The surface covered by the binder lay on ribose 5-phosphate isomerase B from Endomicrobiia, where the end of a helix ran through a short loop into a strand, with a second helix alongside. The binder was an antibody Fv, numbered here sequentially along each chain.

Target sequence: MKLAFGTDHAAAGVRNKVKEYFQSGGYEIEDFGFFGNGSCDYPDYAVKVAEAVISKKADRGILICGTGIGMSIAANKIKGIIAAVCWDEDTAKLAACHNGANVLCLGSRTATLSELCQRIKIFLGTPFEERHLQRIRKIEEIEKQQYRK

Starting heavy and light chains: VH: EVQLQESGPSLVKPSQTLSLTCSVTGDSITFLQLSWIRKFPGNKLEYMGYIDHKGSTAYHPSLKSRISITRDTSKNQYYLQLNSVTTEDTATYYCASGNGWVWGAGTTVTVSS VL: DIVLTQSPATLSVTPGDSVSLSCRASQSVSNKLHWYQQKSHESPRLLIKYATTLHSGIPSRFSGSGSGTDFTLSINSVETEDFGMYFCQQTKSKISTFGGGTKLEIK

A model of the two together, with the target as the first chain:
């Protein structure tokens, strides 16, 4: 499984350890940054991850910022992305099985390394439940109508 | 921390099936790509194949007709079967996670009459 | 199959020497080339991942360089604990391959 990975500066202390954890389990990771030491604009990285997922260069996207909220907002502007914020194991599970998310967004300021890794594992390991497909189709229709303009 | 431990026979007769078990602790195997790698006398390493996070397998072309890698997620174990062994299959067998980021201790298997 | 050729086959050095080990791929593997150490009676240990990245817990005297087809593992000031076998591995192909190894031994 190939993951697209992106963070802002708020995740600087944890991002490499999260990446290394999943690489050691056999996940191939394309890391889009941020790689610097200062601050950055999170939408730049959210877009790169979202585009990698849509183009099928990655199977899923993982975005980490301070809260995950900004990453989700930015990623959801890309057609075909369903980016979900999670803040615990239950919301990571529901993002996959109920909402069909192809991108998970997490906050580093309120989570330990272990919690971030566990939430990502749950997201990746939880299959979508087909009974929710009709709602996903409605989301797709909303998106389609907006892009006709 | 992921840990891997091989178990199985140290001696197998030619033409028999070699069966090895890898016990995994520290993480669920449903989140791991898991491989078998062997080292021959003379220090040559061969990547035999893997079972991925979904349970799908891939095998070295030279072994494809006689190798099987399976797993039991309830026991957190995965297995190697190698059919129709010859003395050329004498090696130290390792289980590993990823493509070799974490290795088991290894188990030496001799194929001899 | 992508063939990895390691040279030299054996390298005899005195502790304190600096050394370079070569791995050449038969076709480009991009940066998907990794280096392992194996001491007698031990399992292989990952040293360098993705050609140049030092694995966590590995001493900084180890370094890697190269891309494409030509790769080098360097050990700055060899220590007595460094003697053993060194292998390169490519993971560009679905089924990875290893080089034939370089034995680093005391002179």
């Amino acid at each position: 499984m190939k993951l697209a990975f992106g963070t802002d500066h708020a995740a600087a202390g944890v991002r490499n350890k999260v990446k290394e954890y999943f690489q050691s389990g056999g996940y191939e990771i394309e890391d889009f940054g941020f790689f610097g030491n200062g601050s950055c604009d999170y939408p730049d990285y959210a877009v790169k991850v979202a585009e990698a997922v849509i183009s099928k260069k990655a199977d899923r996207g993982i975005l980490i910022c301070g809260t995950g909220i900004g990453m989700s907002i930015a990623a959801n502007k890309i057609k075909g992305i369903i980016a979900a914020v999670c803040w615990d194991e239950d919301t990571a599970k529901l993002a996959a099985c109920h909402n069909g998310a192809n991108v998970l967004c997490l906050g580093s300021r309120t989570a330990t390394l272990s919690e971030l890794c566990q939430r990502i594992k749950i997201f990746l390991g939880t299959p979508f439940e087909e009974r929710h497909l009709q709602r996903i189709r409605k989301i797709e229709e909303i998106e389609k109508q907006q892009y006709r303009k | 921390e992921v840990q891997l431990q091989e178990s199985g026979p140290s001696l197998v007769k030619p033409s028999q099936t070699l069966s090895l078990t890898c016990s995994v602790t520290g993480d669920s195997i449903t989140f791991l790509q898991l491989s078998w790698i062997r080292k021959f006398p003379g220090n040559k390493l061969e990547y035999m194949g893997y079972i991925d996070h979904k349970g799908s397998t891939a095998y070295h072309p030279s072994l494809k007709s006689r190798i099987s890698i399976t797993r039991d997620t309830s026991k957190n174990q995965y297995y190697l079967q190698l059919n129709s062994v010859t003395t050329e299959d004498t090696a130290t067998y390792y289980c590993a996670s990823g493509n070799g980021w974490v290795w088991g201790a290894g188990t030496t298997v001799t194929v001899s009459s | 199959d992508i063939v990895l050729t390691q040279s030299p086959a054996t390298l005899s050095v005195t502790p304190g020497d600096s050394v370079s080990l070569s791995c050449r791929a038969s076709q480009s593997v991009s940066n998907k080339l990794h280096w392992y150490q194996q001491k007698s009676h031990e399992s292989p240990r990952l040293l360098i991942k993705y050609a140049t990245t030092l694995h966590s817990g590995i001493p900084s005297r180890f370094s890697g360089s190269g891309s494409g087809t030509d790769f080098t593992l360097s050990i700055n000031s060899v220590e007595t604990e460094d003697f053993g076998m060194y292998f390169c591995q490519q993971t560009k192909s679905k089924i990875s391959t290893f080089g034939g190894g370089t034995k680093l031994e005391i002179k």

All structures and binding effects described here were computed, and none was measured.

In the starting model, heavy D27 and F31 met target K121 on the second helix. Heavy S97 and W101 lay against the helix end at target Q23 and S24, while heavy Q33 and H53 followed the turn from target G25 to Y27. Light K49 and S56 engaged target E20, and light K32 paired with target E28. This design was the current lead at the outset.

The first variant combined heavy D27N and G98Y and gave a large predicted loss. Heavy D27, in CDR-H1, had formed a hydrogen bond to target Y21 and a salt bridge with K121, while heavy G98, in CDR-H3, had skimmed target S24, G25 and G26. The variant could not be placed reliably on the target. Removal of the charge or crowding by the tyrosine could each have been responsible.

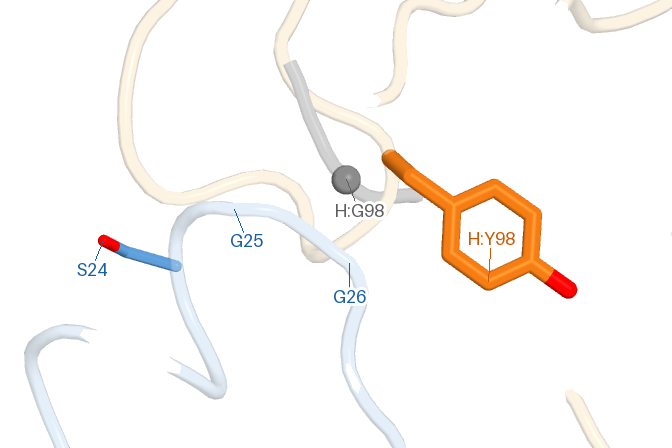
Heavy G98Y is laid onto the earlier pose near target S24, G25 and G26, with the old side chain gray, the new one orange and target residues blue. Dashes in these pictures mark polar contacts in a single prediction; the text counts only contacts that most of the models share.

With heavy D27S and light K32L, predicted affinity was far lower. Both substitutions removed a salt-bridging charge, one facing target K121 and the other target E28, and no dependable binding geometry emerged. Neither serine nor leucine could replace an ion pair, but their separate costs were unresolved.

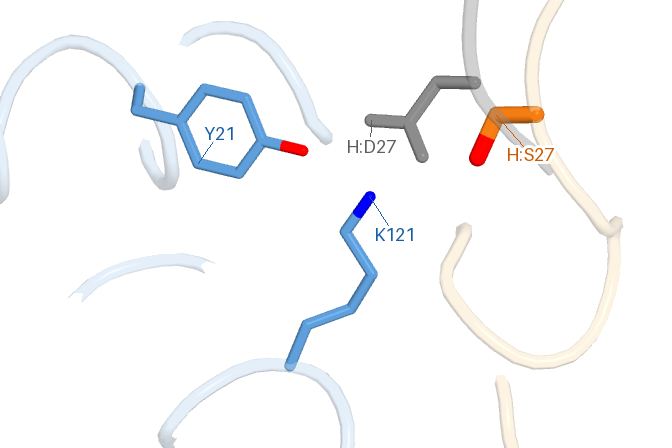
Heavy D27S is shown beside target Y21 and K121.

Heavy F31W with light Y50I was computed to be unfavorable. The phenylalanine had rested against target K121; tryptophan also reached target Y21, F22, G25 and Y27, with a backbone hydrogen bond to Y27. However, heavy H53 lost its hold on target G25 and Y27 and touched M1 instead. Light position 50 only grazed target Q23 before and after. The larger ring may have gained its contacts at a neighbor's expense, although the light substitution could also have contributed.

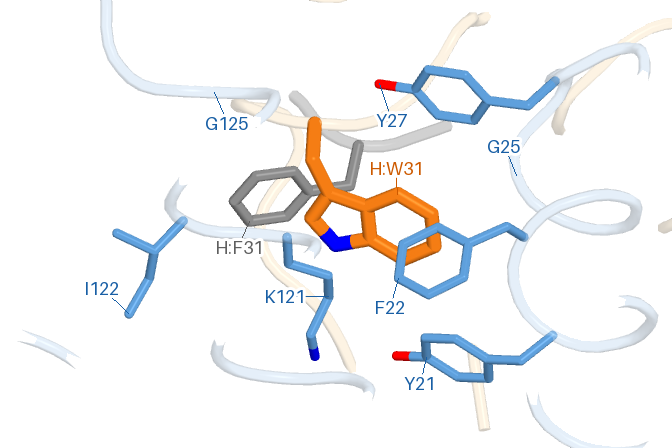
Heavy F31W is shown among target Y21, F22, G25, Y27 and K121.

Pairing heavy F31E with Q33M produced a large predicted loss, and the model settled on no trustworthy arrangement. Glutamate might have seemed a natural partner for target K121, but a lysine also has a hydrocarbon stem against which a ring can lie, and losing that packing may have mattered more. Heavy Q33 had bonded to target G25 backbone to backbone, which methionine could in principle have preserved.

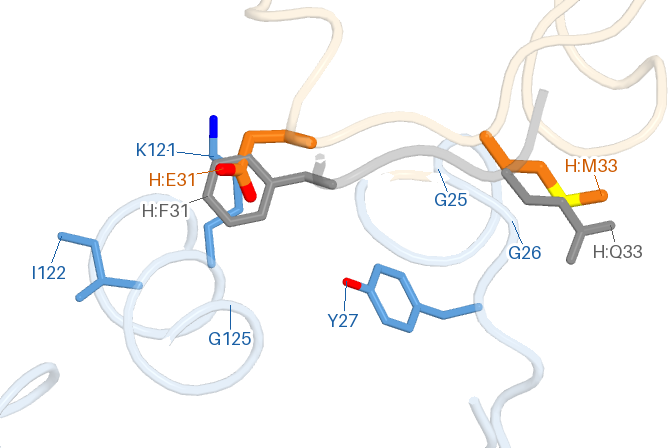
Heavy F31E and Q33M appear with target G25, G26, Y27 and K121.

Light Y50S and S56A, both in CDR-L2, lowered predicted affinity. The marginal contact of light Y50 with target Q23 disappeared, as did the hydrogen bond from light S56 to target E20. Alanine had no hydroxyl to offer the carboxylate, a plausible cause that the paired substitutions did not isolate.

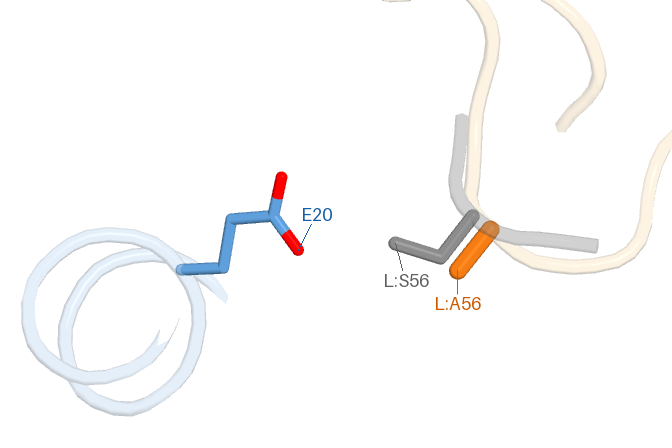
Light S56A is shown next to target E20.

Heavy F31M together with light S56R was computed to be strongly unfavorable. The original residues had packed against target K121 and hydrogen-bonded to target E20, respectively, but the new complex was too uncertain for contacts to be assigned. Keeping a nonpolar side chain at one site and offering a complementary charge at the other was not enough, perhaps because both replacements were flexible and differently shaped.

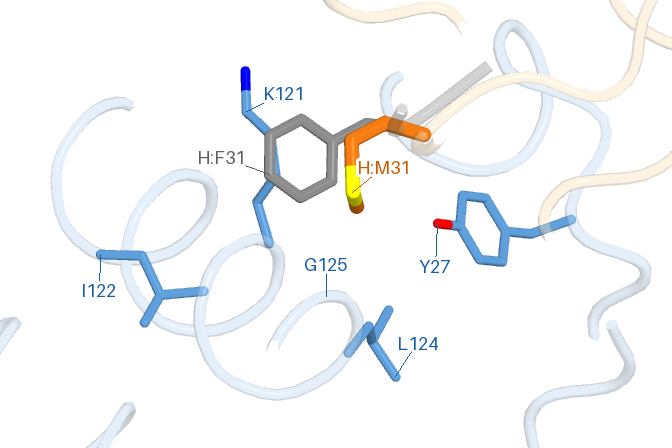
Heavy F31M is drawn with target Y27, K121, I122, L124 and G125.

The single substitution heavy L32H brought a predicted loss. Leucine had only brushed target G25, whereas histidine packed against it, so the contacts did not explain the result. A polar ring may have been less suited to this part of CDR-H1.

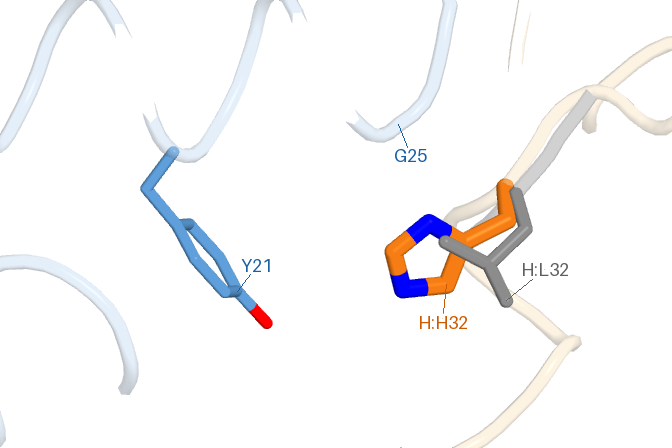
Heavy L32H is shown near target Y21 and G25.

For heavy F31I with light K32S, predicted affinity fell sharply, and no reliable complex was obtained. A branched side chain replaced the flat ring against target K121, and serine removed the charge that had paired with target E28. Either change could have unsettled the interface.

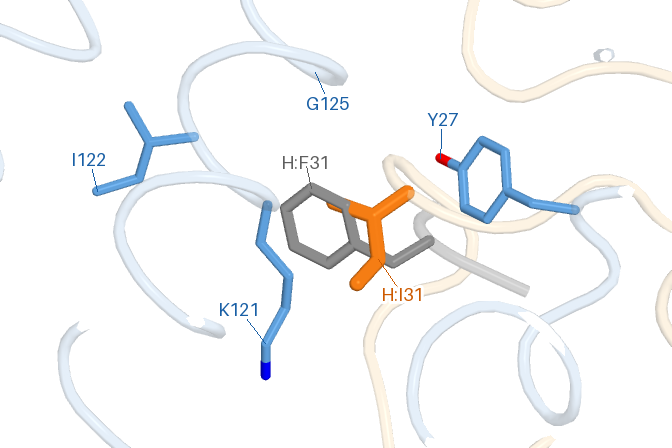
Heavy F31I appears alongside target Y27, K121, I122 and G125.

Heavy D27Q alone caused a large predicted loss and left the binder's placement uncertain. Glutamine could still form hydrogen bonds, but it was neutral and longer than aspartate. This variant isolated the position, suggesting that a short, charged side chain was needed to engage target Y21 and K121 together.

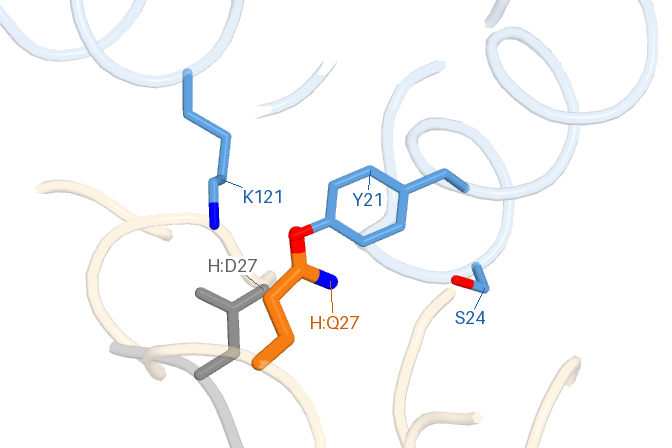
Heavy D27Q is shown with target Y21, S24 and K121.

Heavy Q33K with H53M gave a predicted gain and became the current lead. Lysine kept the backbone hydrogen bond with target G25 and added packing against G26. Methionine, in CDR-H2, gave up the histidine's hydrogen bond to the target G25 backbone but covered G26 as well as Y27. Because glycine leaves its backbone accessible, long side chains may have fitted closely over this turn. The gain belonged to the pair, and both were carried forward.

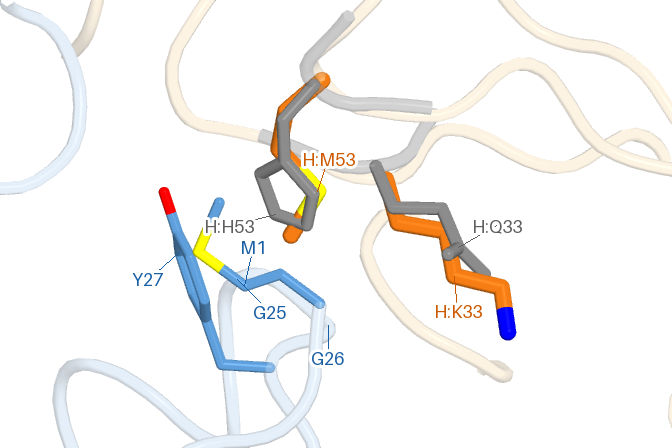
Heavy H53M and Q33K are drawn with target M1, G25, G26 and Y27.

On this new background, heavy D27I and L32Y made predicted affinity much lower. Isoleucine could supply neither of the aspartate's polar interactions with target Y21 and K121, and tyrosine added bulk where heavy L32 now rested against target G25. The variant had no credible placement, in keeping with the earlier replacements of heavy D27.

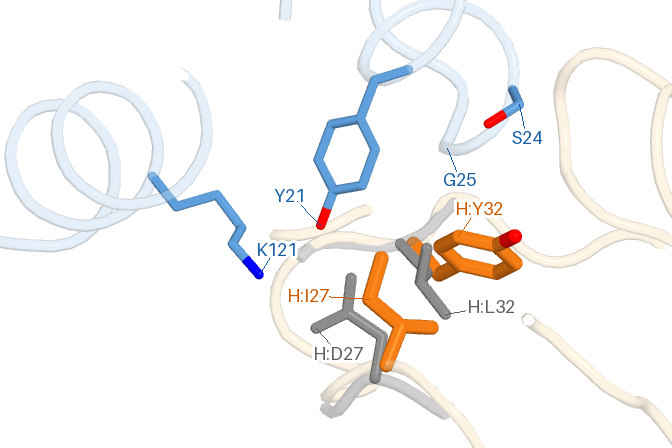
Heavy D27I and L32Y are laid onto the earlier pose beside target Y21, S24, G25 and K121.

Heavy D27G plus F31L was computed to be highly unfavorable, with no well-defined bound structure. Target K121 was deprived of both its acidic partner and its aromatic neighbor, and glycine had no side chain to offer target Y21. Extra flexibility in CDR-H1 may have added to the cost.

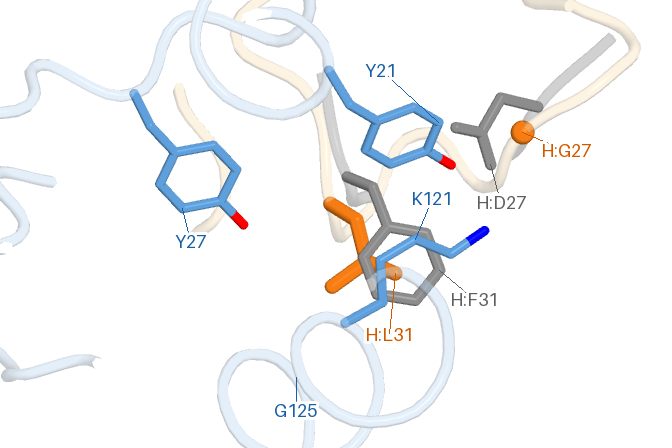
Heavy F31L and D27G are shown with target Y21, Y27, K121 and G125.

The variant carrying heavy K54S and G98P showed a large predicted loss. Both original residues had made only glancing contact, heavy K54 with target M1 and heavy G98 with target S24 through G26, and the new geometry could not be established. As with the earlier tyrosine, proline may have denied CDR-H3 the space or backbone shape that glycine allowed, although heavy G98 was never changed alone.

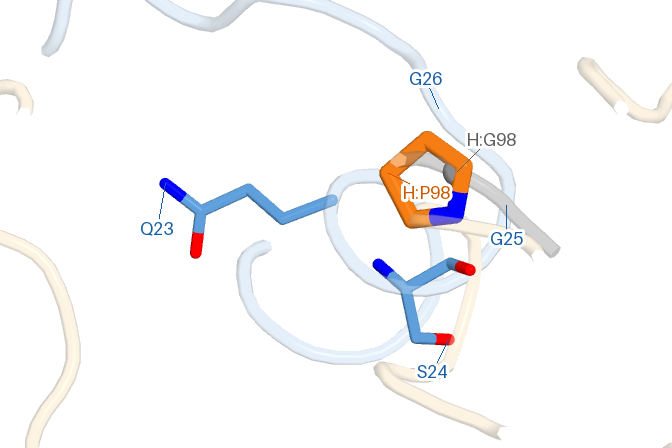
Heavy G98P is laid onto the earlier pose near target Q23, S24, G25 and G26.

Heavy L32N lowered predicted affinity. Asparagine still lay against target G25, and heavy G98 gained a backbone hydrogen bond with target S24. Against that, heavy M53 lost its packing with target G26, and light H55 lost a hydrogen bond to target E20. Together with the histidine result, this suggested that nonpolar leucine helped position the surrounding interface.

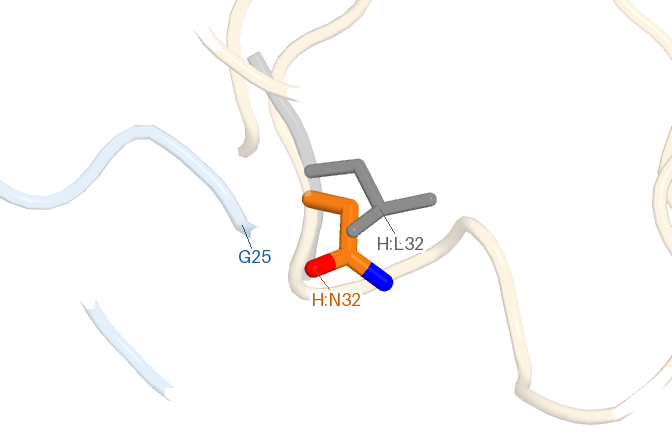
Heavy L32N is shown beside target G25.

Heavy M53F left predicted affinity essentially unchanged. Phenylalanine covered target G26 and Y27, as methionine had, and also reached target M1 without evident benefit. The site appeared to accept either hydrophobic side chain, and the current lead kept methionine.

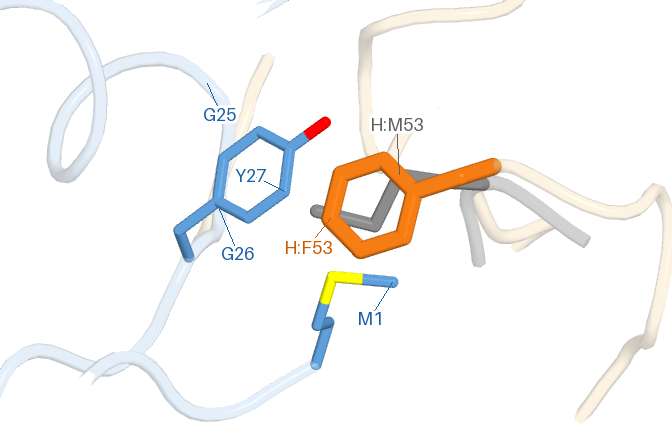
Heavy M53F appears with target M1, G25, G26 and Y27.

Heavy S97T with light H55Y was computed to be favorable, and both entered the current lead. Threonine preserved the hydrogen bond to the target S24 backbone while adding a methyl group. Tyrosine kept the histidine's packing against target E20 but not its hydrogen bond, and light K49 gained a hydrogen bond to target Q23. A better fit along the helix may have outweighed the lost bond, though neither substitution could be credited separately.

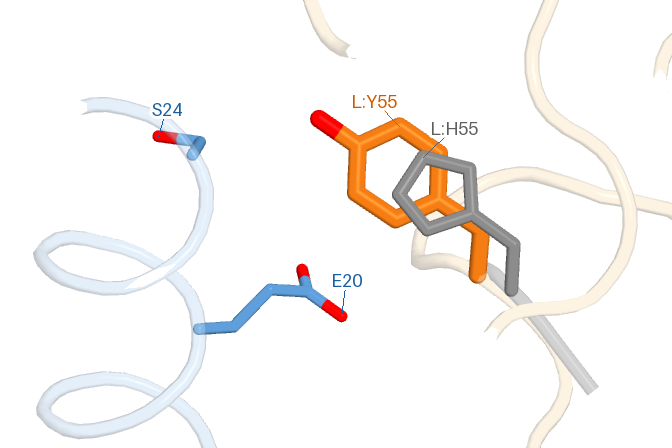
Light H55Y is shown near target E20 and S24.

Light T91I raised predicted affinity and was carried into the current lead. Neither threonine nor isoleucine at this CDR-L3 position made persistent contact with the target, so the interface offered no direct explanation. Improved packing within the antibody was one possibility.

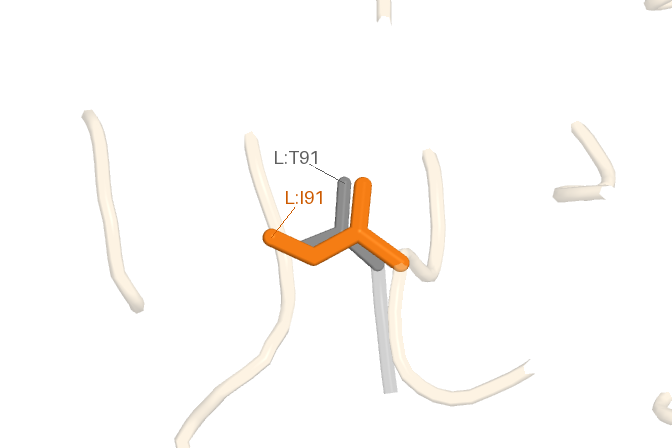
Light T91I is shown with no target residue close enough to be drawn.

That variant was the best design overall, combining heavy Q33K, H53M and S97T with light H55Y and T91I. Its predicted affinity was far higher than that of the starting design, and its interface was modelled with confidence.

Final heavy and light chains: VH: EVQLQESGPSLVKPSQTLSLTCSVTGDSITFLKLSWIRKFPGNKLEYMGYIDMKGSTAYHPSLKSRISITRDTSKNQYYLQLNSVTTEDTATYYCATGNGWVWGAGTTVTVSS VL: DIVLTQSPATLSVTPGDSVSLSCRASQSVSNKLHWYQQKSHESPRLLIKYATTLYSGIPSRFSGSGSGTDFTLSINSVETEDFGMYFCQQIKSKISTFGGGTKLEIK

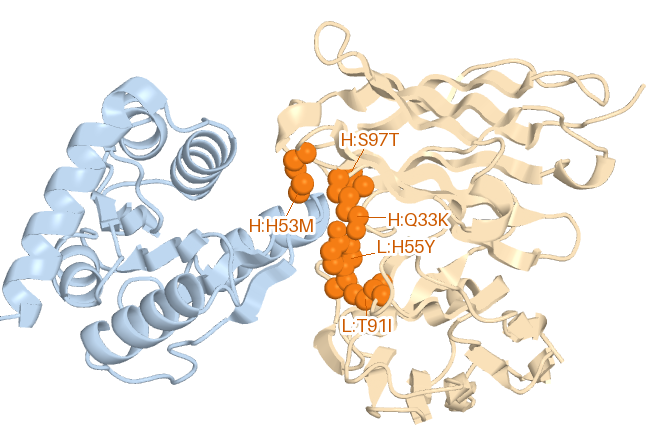
The whole final complex is shown with the target pale blue, the binder pale orange and the side chains that differ from the start as orange spheres.

Taken together, the predictions favored aspartate at heavy 27 to engage target Y21 and K121, with phenylalanine at heavy 31 against the same lysine. Over the target's glycine turn, they favored leucine at heavy 32 and lysine at heavy 33, accompanied by methionine or phenylalanine at heavy 53. The helix end was held by a small hydroxyl-bearing residue at heavy 97 and by the ring of heavy W101, which was never varied. Around target E20, the preferred design placed a positive charge at light 49, an aromatic ring at light 55 and a hydroxyl at light 56, while isoleucine at light 91 helped without steady contact. Light K32 was retained, but its salt bridge to target E28 was not among the final contacts, leaving its importance uncertain.

The predictions argued most directly against neutralizing heavy D27 or making heavy 32 polar. On the less certain evidence of paired substitutions, they also disfavored removing or enlarging the ring at heavy 31, replacing heavy G98 with a bulky or rigid residue, and giving up light Y50 or S56.